Sequence variants of a minibinder against a sensory transduction histidine kinase

The target is a sensory transduction histidine kinase from Methanosarcinaceae.

Target sequence: MKTHRISTTISDKHWELLKKHAEKHETQQKALELALENLDNISRQIPELTLEEKYWMRLRRAKSLVIIEKNAFKLLIETADIQLLSELFTRDKTIEYTIELYFQKSLEECSLKEIVNGLIVNLNITNWLDTIDDKDCGSHYKLIITHDLGFTFAKLLTILIGNMFKNNGIKVESIYSTKTIFTKIFKNQ

Starting binder sequence: EKKYRYDGKKSGKLAAYFLTFFGDDDDVSEIKSLDEDEKNEAAEEYSDLMSEYFGEGEEVYVNRN

This is the structural model for those sequences.
């Protein structure tokens, strides 16, 4: 088997790592060969993250969300003071912040289409919905949202979406019942 | 915020709001020009579509900001 010689310099930190692993693996050559095999193996096994996966990592690093079992969440919402919750979410601009995290820019720099898409991504990645369909209808966008979290949730989500758009100068009309929310988002105020 | 009870085919005002949701700009203008009887006729035309989303006796809310 042919071998090759390399000559290079490495930082003190990496020199200490090489010595440590050379002791475990008998020689510096074997440690380096194993490290290269591991590097190659990691590159094959870890695909580049999708935009949604990158978004999830940003949400986790922000430490502003928790993971909760869906039936527990449904019970909490059914027994919650939804006026107080809506005031909290609206005050803290929770929806706006998640859209800004997704696009990595301020909401003022986002087009209406970006705001609508960011809302859809947020609702999908948080598992609040069963389905969401969107369509560009010329003068407006429309959303059809289905879920299984009950009437109190439908009311809460309608208020949150309405407040988010209203606070950003965008007119919205909604129809909601127990399991479905229909939202018109007007392109011109 | 306005509340309606879905009773199948006899919800002209609710049906008018619902139909403006599925229409383009031309459809919306046409629907807004309808009187009550015309709205009720349109509601019967779309009754199958509305039944996909609402159960009989269900309360439906319309919110306009």
């Amino acid at each position: 088997m042919k071998t090759h010689r390399i000559s290079t310099t490495i930082s003190d930190k990496h020199w200490e790592l090489l010595k440590k692993h050379a002791e475990k693996h008998e020689t510096q050559q074997k440690a380096l060969e194993l490290a290269l095999e591991n590097l190659d193996n990691i590159s094959r096994q870890i695909p580049e993250l999708t935009l949604e996966e990158k978004y999830w990592m940003r949400l986790r690093r922000a430490k502003s969300l928790v993971i909760i079992e869906k039936n527990a969440f449904k019970l909490l919402i059914e027994t919650a003071d939804i006026q107080l919750l809506s005031e909290l979410f609206t005050r803290d601009k929770t929806i706006e912040y998640t859209i800004e995290l997704y696009f990595q820019k301020s909401l003022e720099e986002c087009s209406l289409k970006e705001i609508v898409n960011g809302l859809i991504v947020n609702l999908n990645i948080t598992n609040w919905l069963d389905t969401i369909d969107d369509k560009d209808c010329g003068s407006h966008y429309k959303l059809i949202i289905t879920h299984d979290l009950g009437f109190t949730f439908a009311k809460l989500l309608t208020i949150l979406i309405g407040n988010m758009f209203k606070n950003n100068g965008i007119k919205v009309e909604s129809i909601y019942s127990t399991k479905t929310i229909f939202t018109k988002i007007f392109k011109n105020q | 915020e306005k509340k309606y009870r879905y009773d199948g085919k006899k919800s002209g005002k609710l049906a008018a709001y619902f139909l403006t949701f599925f229409g383009d700009d031309d459809d919306v203008s046409e629907i807004k020009s309808l009187d009550e009887d015309e709205k009720n006729e349109a509601a019967e035309e779309y009754s199958d579509l509305m039944s996909e989303y609402f159960g009989e006796g269900e309360e439906v809310y319309v919110n306009r900001n």

All structures and outcomes described here come from computational prediction, and none has been measured.

The first candidate carries D24G, in a binder loop where the aspartate has no consistent contact with the target. Computed binding is essentially unchanged, and the starting design remains the parent sequence. G24 only grazes target H140, while binder Y53 gains packing against target T146. In this background the acidic side chain appears dispensable.

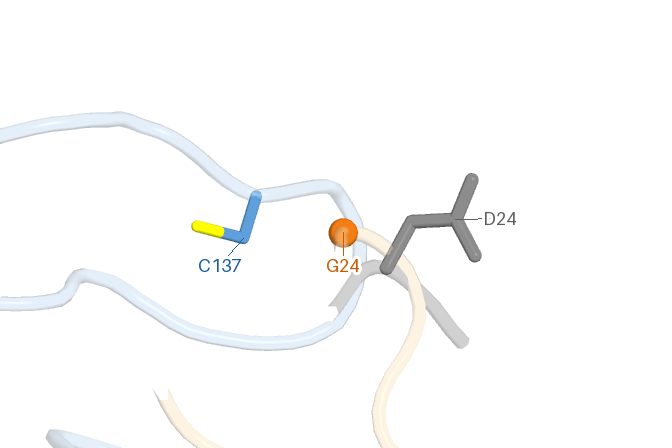
The D24G site with target C137, showing the old side chain in gray, the new residue in orange and the target in blue. The close-ups each come from a single predicted structure, whose polar contacts are dashed; the description keeps to bonds found in a majority of the models.

The next candidate combines F18H, D24H and Y53F. In the parent sequence, F18 in helix 1 rests against target F182, Y53 in helix 3 lies across target I144, T180 and F182, and D24 has no stable partner. The combination ranks lower and is dropped. The binder cannot be placed on the target with confidence, so its new contacts are unknown. A polar histidine may suit the hydrophobic patch poorly, but its effect is not isolated.

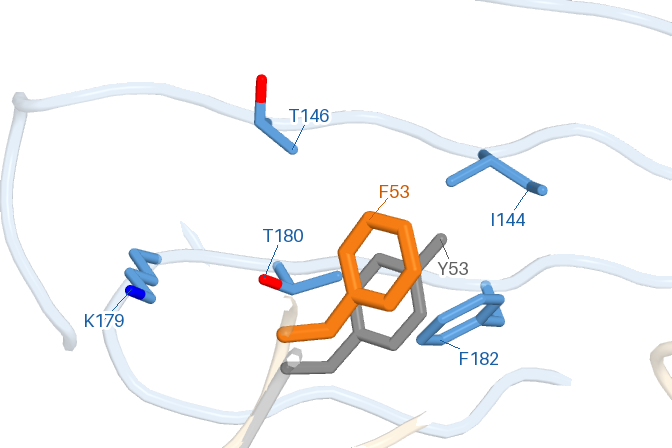
Y53F with target I144, T146, K179, T180 and F182.

G23L replaces a binder loop glycine that just reaches target H140. Computed binding goes up, and L23 enters the parent sequence. The leucine merely brushes target C137, H140 and K142. Elsewhere, binder T20 gains a hydrogen bond to target K184 and binder F21 meets target E173, although binder F18 loses its packing on target F182. The benefit may be indirect, since replacing glycine restricts the backbone just after helix 1.

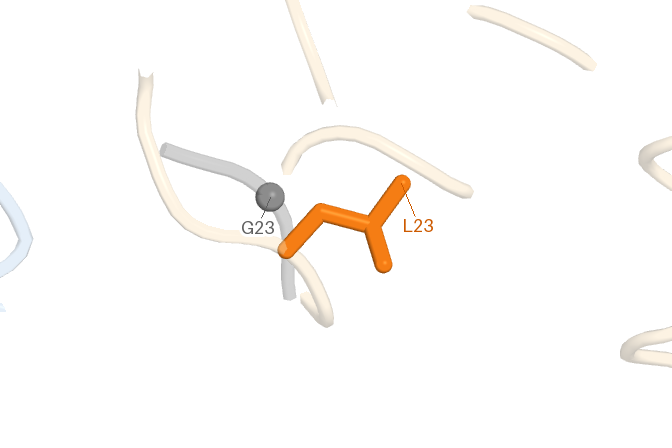
The G23L site, with no target residue near enough to be drawn.

A42L alters a position in binder helix 3 that makes no lasting target contact. The mutation is predicted to improve binding and is carried forward with G23L. L42 also stays clear of the target, but binder Y17 now packs against target I175, and binder F18 returns to target F182. The larger hydrophobic side chain may adjust packing within the binder and thereby position helix 1, though no direct contact explains the gain.

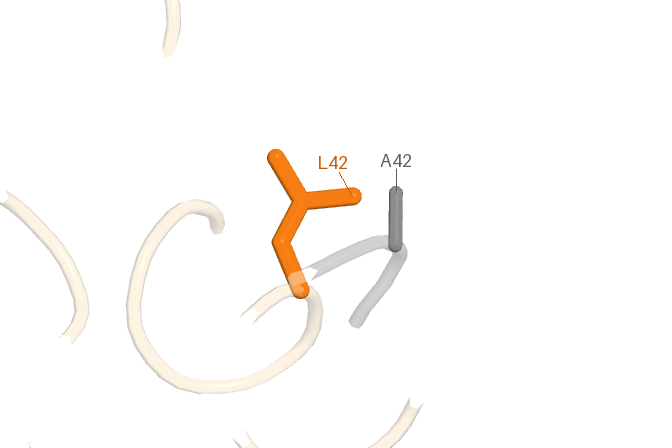
The A42L site, with no target residue within drawing range.

In Y53M, a flexible thioether side chain replaces the helix 3 ring that lies against target F182. This candidate ranks lower, so tyrosine stays. M53 still meets F182 and makes a backbone hydrogen bond to target T180, but binder E58 loses its hydrogen bond and packing with target S177. A rigid aromatic ring probably seats this part of the binder better than methionine does.

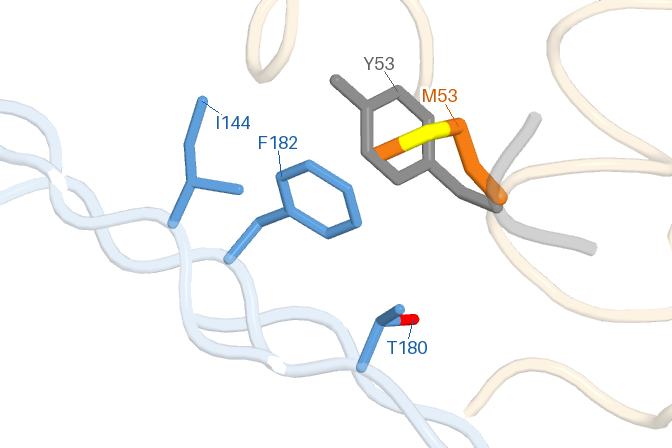
Y53M with target I144, T180 and F182.

T20S removes a methyl group from a helix 1 residue whose backbone hydrogen-bonds to target K184. Computed binding goes down, and T20 is retained. Serine preserves that bond and adds another to K184, so the local polar contacts do not account for the result. Binder F18 does lose its packing against target I175, suggesting that the methyl group helps to position the helix.

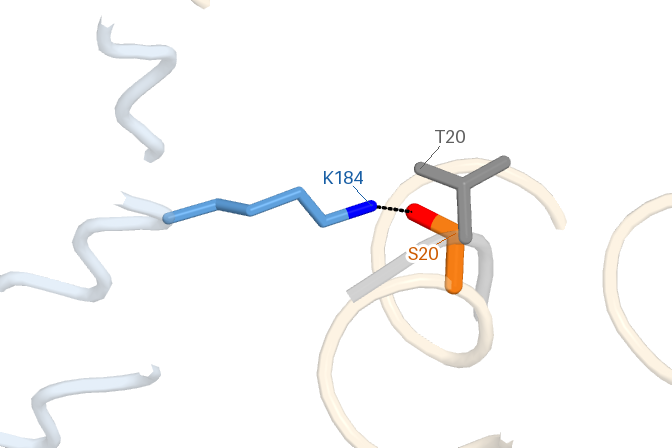
T20S beside target K184.

E1P, F18I and L23N are introduced together. At the binder's N terminus, E1 packs against and hydrogen-bonds to target Y176; F18 covers target I175 and F182, and L23 skims target H140. The set is predicted to impair binding and is not kept. P1 hardly reaches Y176, I18 retains both hydrophobic partners, and N23 grazes target C137. Losing the E1 hydrogen bond or the previously favorable leucine could each contribute.

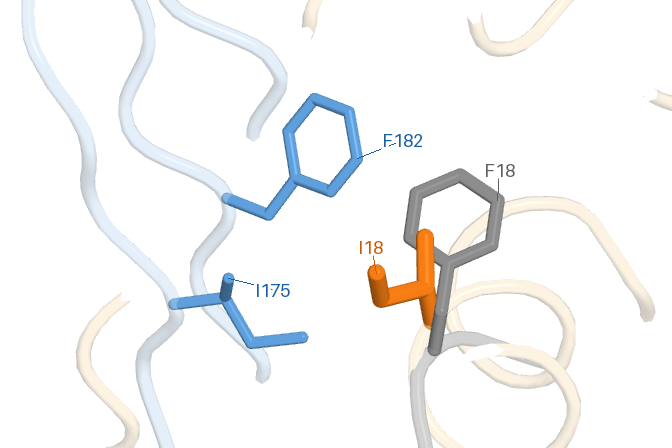
F18I with target I175 and F182.

Another candidate carries F18L, F54R and N65D. Binder F18 and the loop residue F54 both contact target I175 and F182, with F54 also reaching S177. The terminal N65 hydrogen-bonds to the target backbone at G162 and V172 and rests against K166 and V172. The candidate ranks below the parent sequence and is set aside. The binder shifts on the target: L18 keeps only I175, R54 lies against target F151 and Y176 and pairs with the Y176 backbone, and D65 has no persistent contact. A charge at the hydrophobic position 54 could drive this rearrangement, although the other mutations may share responsibility.

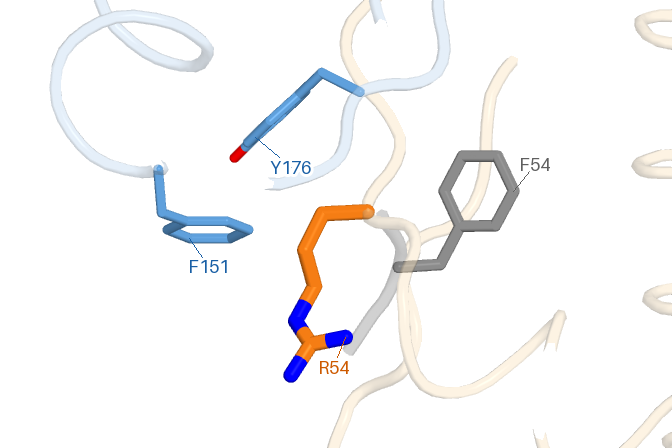
F54R with target F151 and Y176, with the old binder superimposed on the new pose.

V60K affects binder strand 2, where valine lightly touches target I175, Y176 and S177. Computed binding goes down sharply, and valine is kept. K60 has only a glancing contact with Y176, and binder Y17, F18 and F21 lose packing against target I175, F182 and T183, respectively. Despite its sparse contacts, valine probably supports the hydrophobic junction between strand and helix, a role for which a long, charged side chain is ill suited.

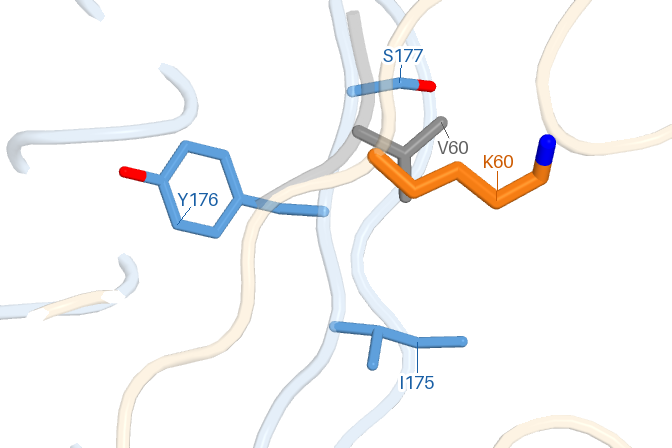
V60K with target I175, Y176 and S177.

F54K changes only the binder loop phenylalanine that sits against target I175, S177 and F182. The candidate ranks far lower and is discarded. Lysine retains just a marginal contact with S177, and the hydrogen bond from binder E58 to that serine disappears. As with the arginine variant, the likely problem is that a charged chain cannot replace a ring covering nonpolar target surface.

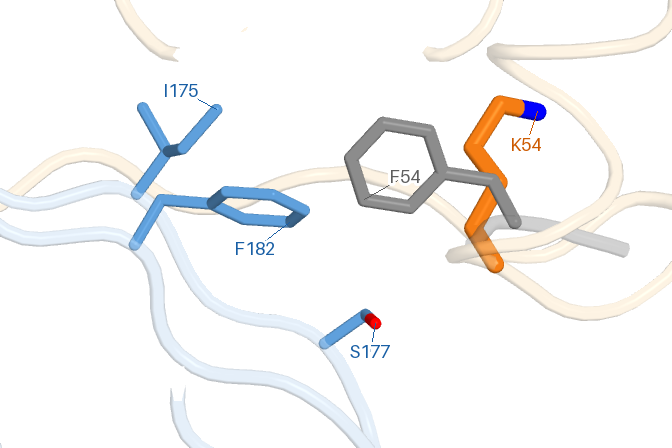
F54K with target I175, S177 and F182.

Y17E, F22Y and E59D follow as a group. In helix 1, Y17 hydrogen-bonds to target E173 and leans on I175, while F22 lies along target K142. In strand 2, E59 grazes target Y176 and S177. Computed binding goes up substantially, and all three mutations join the parent sequence. E17 scarcely contacts I175, Y22 packs against target F182 and makes a backbone hydrogen bond to K142, and D59 makes one to S177. Binder D24 now meets target C137 and forms a salt bridge with target K135. Added negative charge may suit this lysine-rich face, but the gain cannot be assigned to any one mutation.

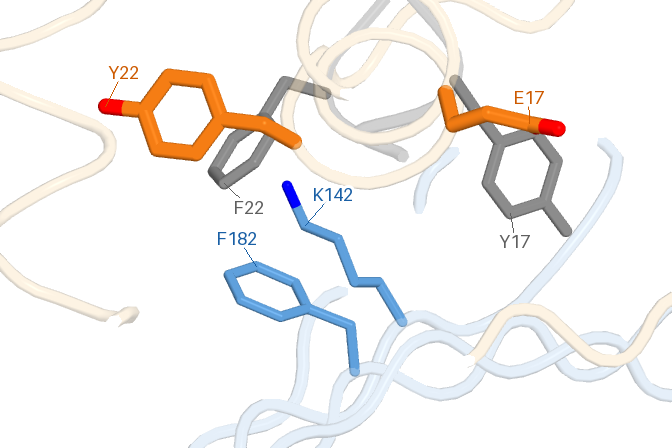
F22Y and Y17E with target K142 and F182, with the old binder overlaid on the new pose.

The next set is F18L, Y22F and E52D. Binder F18 and Y22 both contact target F182, Y22 also bonds through its backbone to target K142, and E52 in helix 3 brushes target K179. The ranking is about level, so the parent sequence stands. L18 packs against target I175 and F182, F22 against target K142, I144 and F182, and D52 remains peripheral. Binder D24 loses its salt bridge to target K135. Unless the changes offset one another, neither that bridge, the ring at 18 nor the hydroxyl at 22 seems essential.

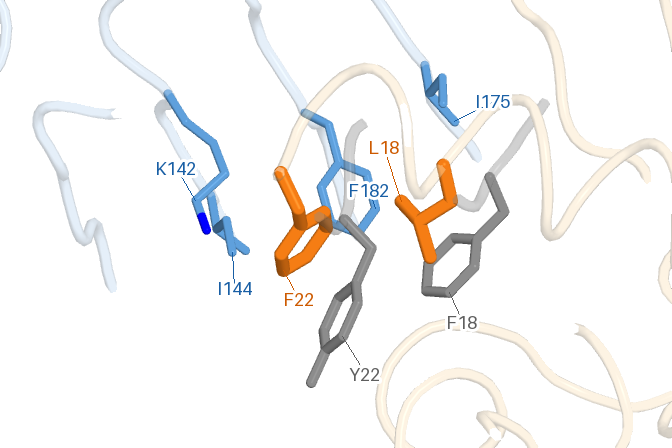
Y22F and F18L with target K142, I144, I175 and F182.

V28L, K32E and M50I alter a binder loop, helix 2 and helix 3, respectively. V28 just reaches target K184, and the other two have no regular target partner. Computed binding holds steady, and the mutations are not adopted. The contact pattern is also unchanged, which suggests that these positions tolerate conservative hydrophobic exchanges and, at 32, a charge reversal.

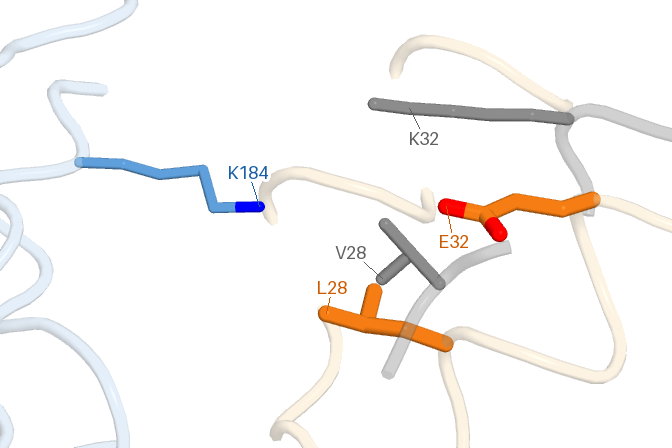
V28L and K32E with target K184.

F21Y, V60L and V62I each enlarge a binder side chain. F21 in helix 1 spans target E173, S174, I175, F182 and K184, while both strand 2 valines rest on I175. Together they are predicted to impair binding, and the parent sequence is unchanged. The new residues keep all these partners, and L60 adds target S177, but binder D24 loses packing with target K135 and C137 and its salt bridge to K142. Extra bulk at a closely fitted site may displace the loop, though no single mutation is shown to do so.

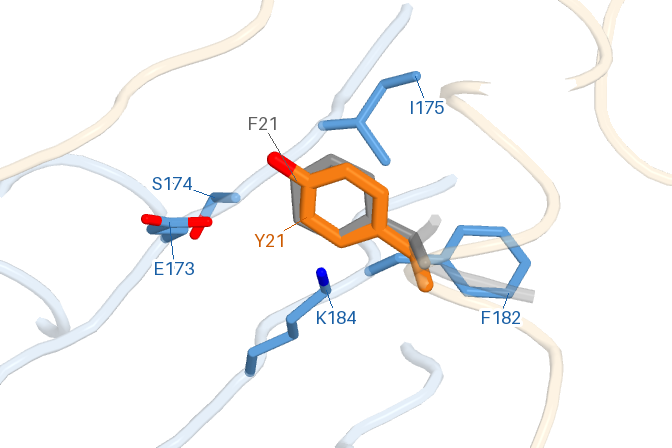
F21Y with target E173, S174, I175, F182 and K184.

A further candidate combines L14F, L23K and D24T. L14 in helix 1 grazes target I175, L23 grazes target K142, and D24 packs against target K135 and C137 while forming salt bridges with K135 and K142. It ranks lower and is not retained. F14 packs more fully against I175, but K23 and T24 make only faint contacts, and binder D26 loses its hold on target G138 and S139. Making this loop more positive beside the target lysines is a plausible cause, although the three effects cannot be separated.

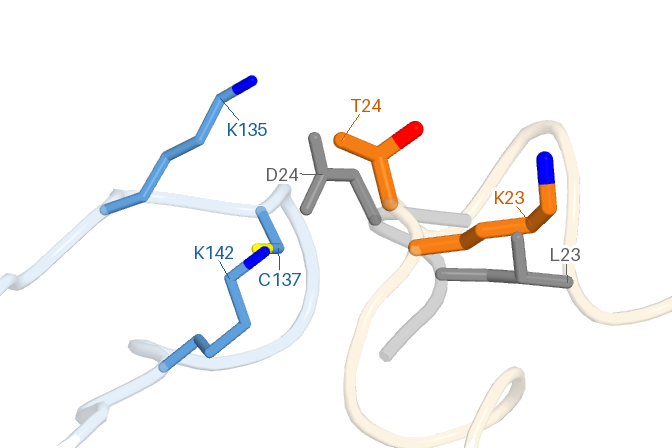
D24T and L23K with target K135, C137 and K142.

The best design overall carries Y17E, F22Y, G23L, A42L and E59D. It ranks far higher than the starting design, and its interface is predicted with confidence.

Final binder sequence: EKKYRYDGKKSGKLAAEFLTFYLDDDDVSEIKSLDEDEKNELAEEYSDLMSEYFGEGEDVYVNRN

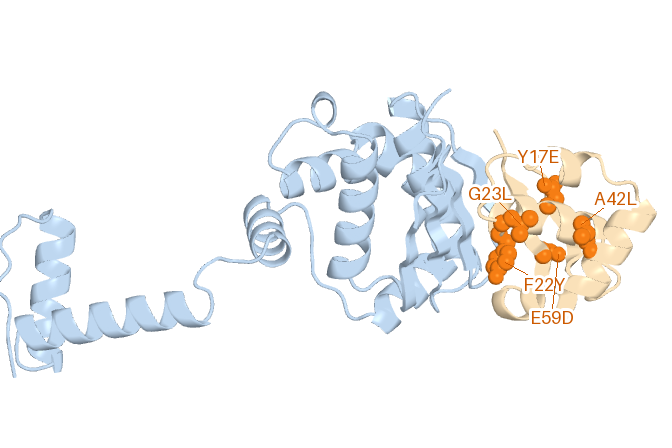
The final complex, with the target in pale blue, the binder in pale orange and side chains that differ from the start as orange spheres.

The predictions favor a binder that covers target I175 and F182 with hydrophobic side chains: aromatic rings at binder positions 21, 22, 53 and 54, phenylalanine or possibly leucine at 18, and compact valines at 60 and 62. Single mutations support this most clearly at 54 and 60, followed by 53. Alongside this patch, binder Y61 and N63 pair with the backbone of target Y176 and S174, binder R64 forms a salt bridge with target E173, and binder E1 and E58 hydrogen-bond to target Y176 and S177. Binder D24 and D26 present an acidic loop to target K135, K142 and S139, though the value of D24 appears to depend on context. The predictions also favor threonine at 20 and leucines at 23 and 42, perhaps for shaping the binder itself. They argue most strongly against lysine at 54 or 60, and more tentatively against a more positive loop at 23 and 24 or enlarging 21, 60 and 62 together.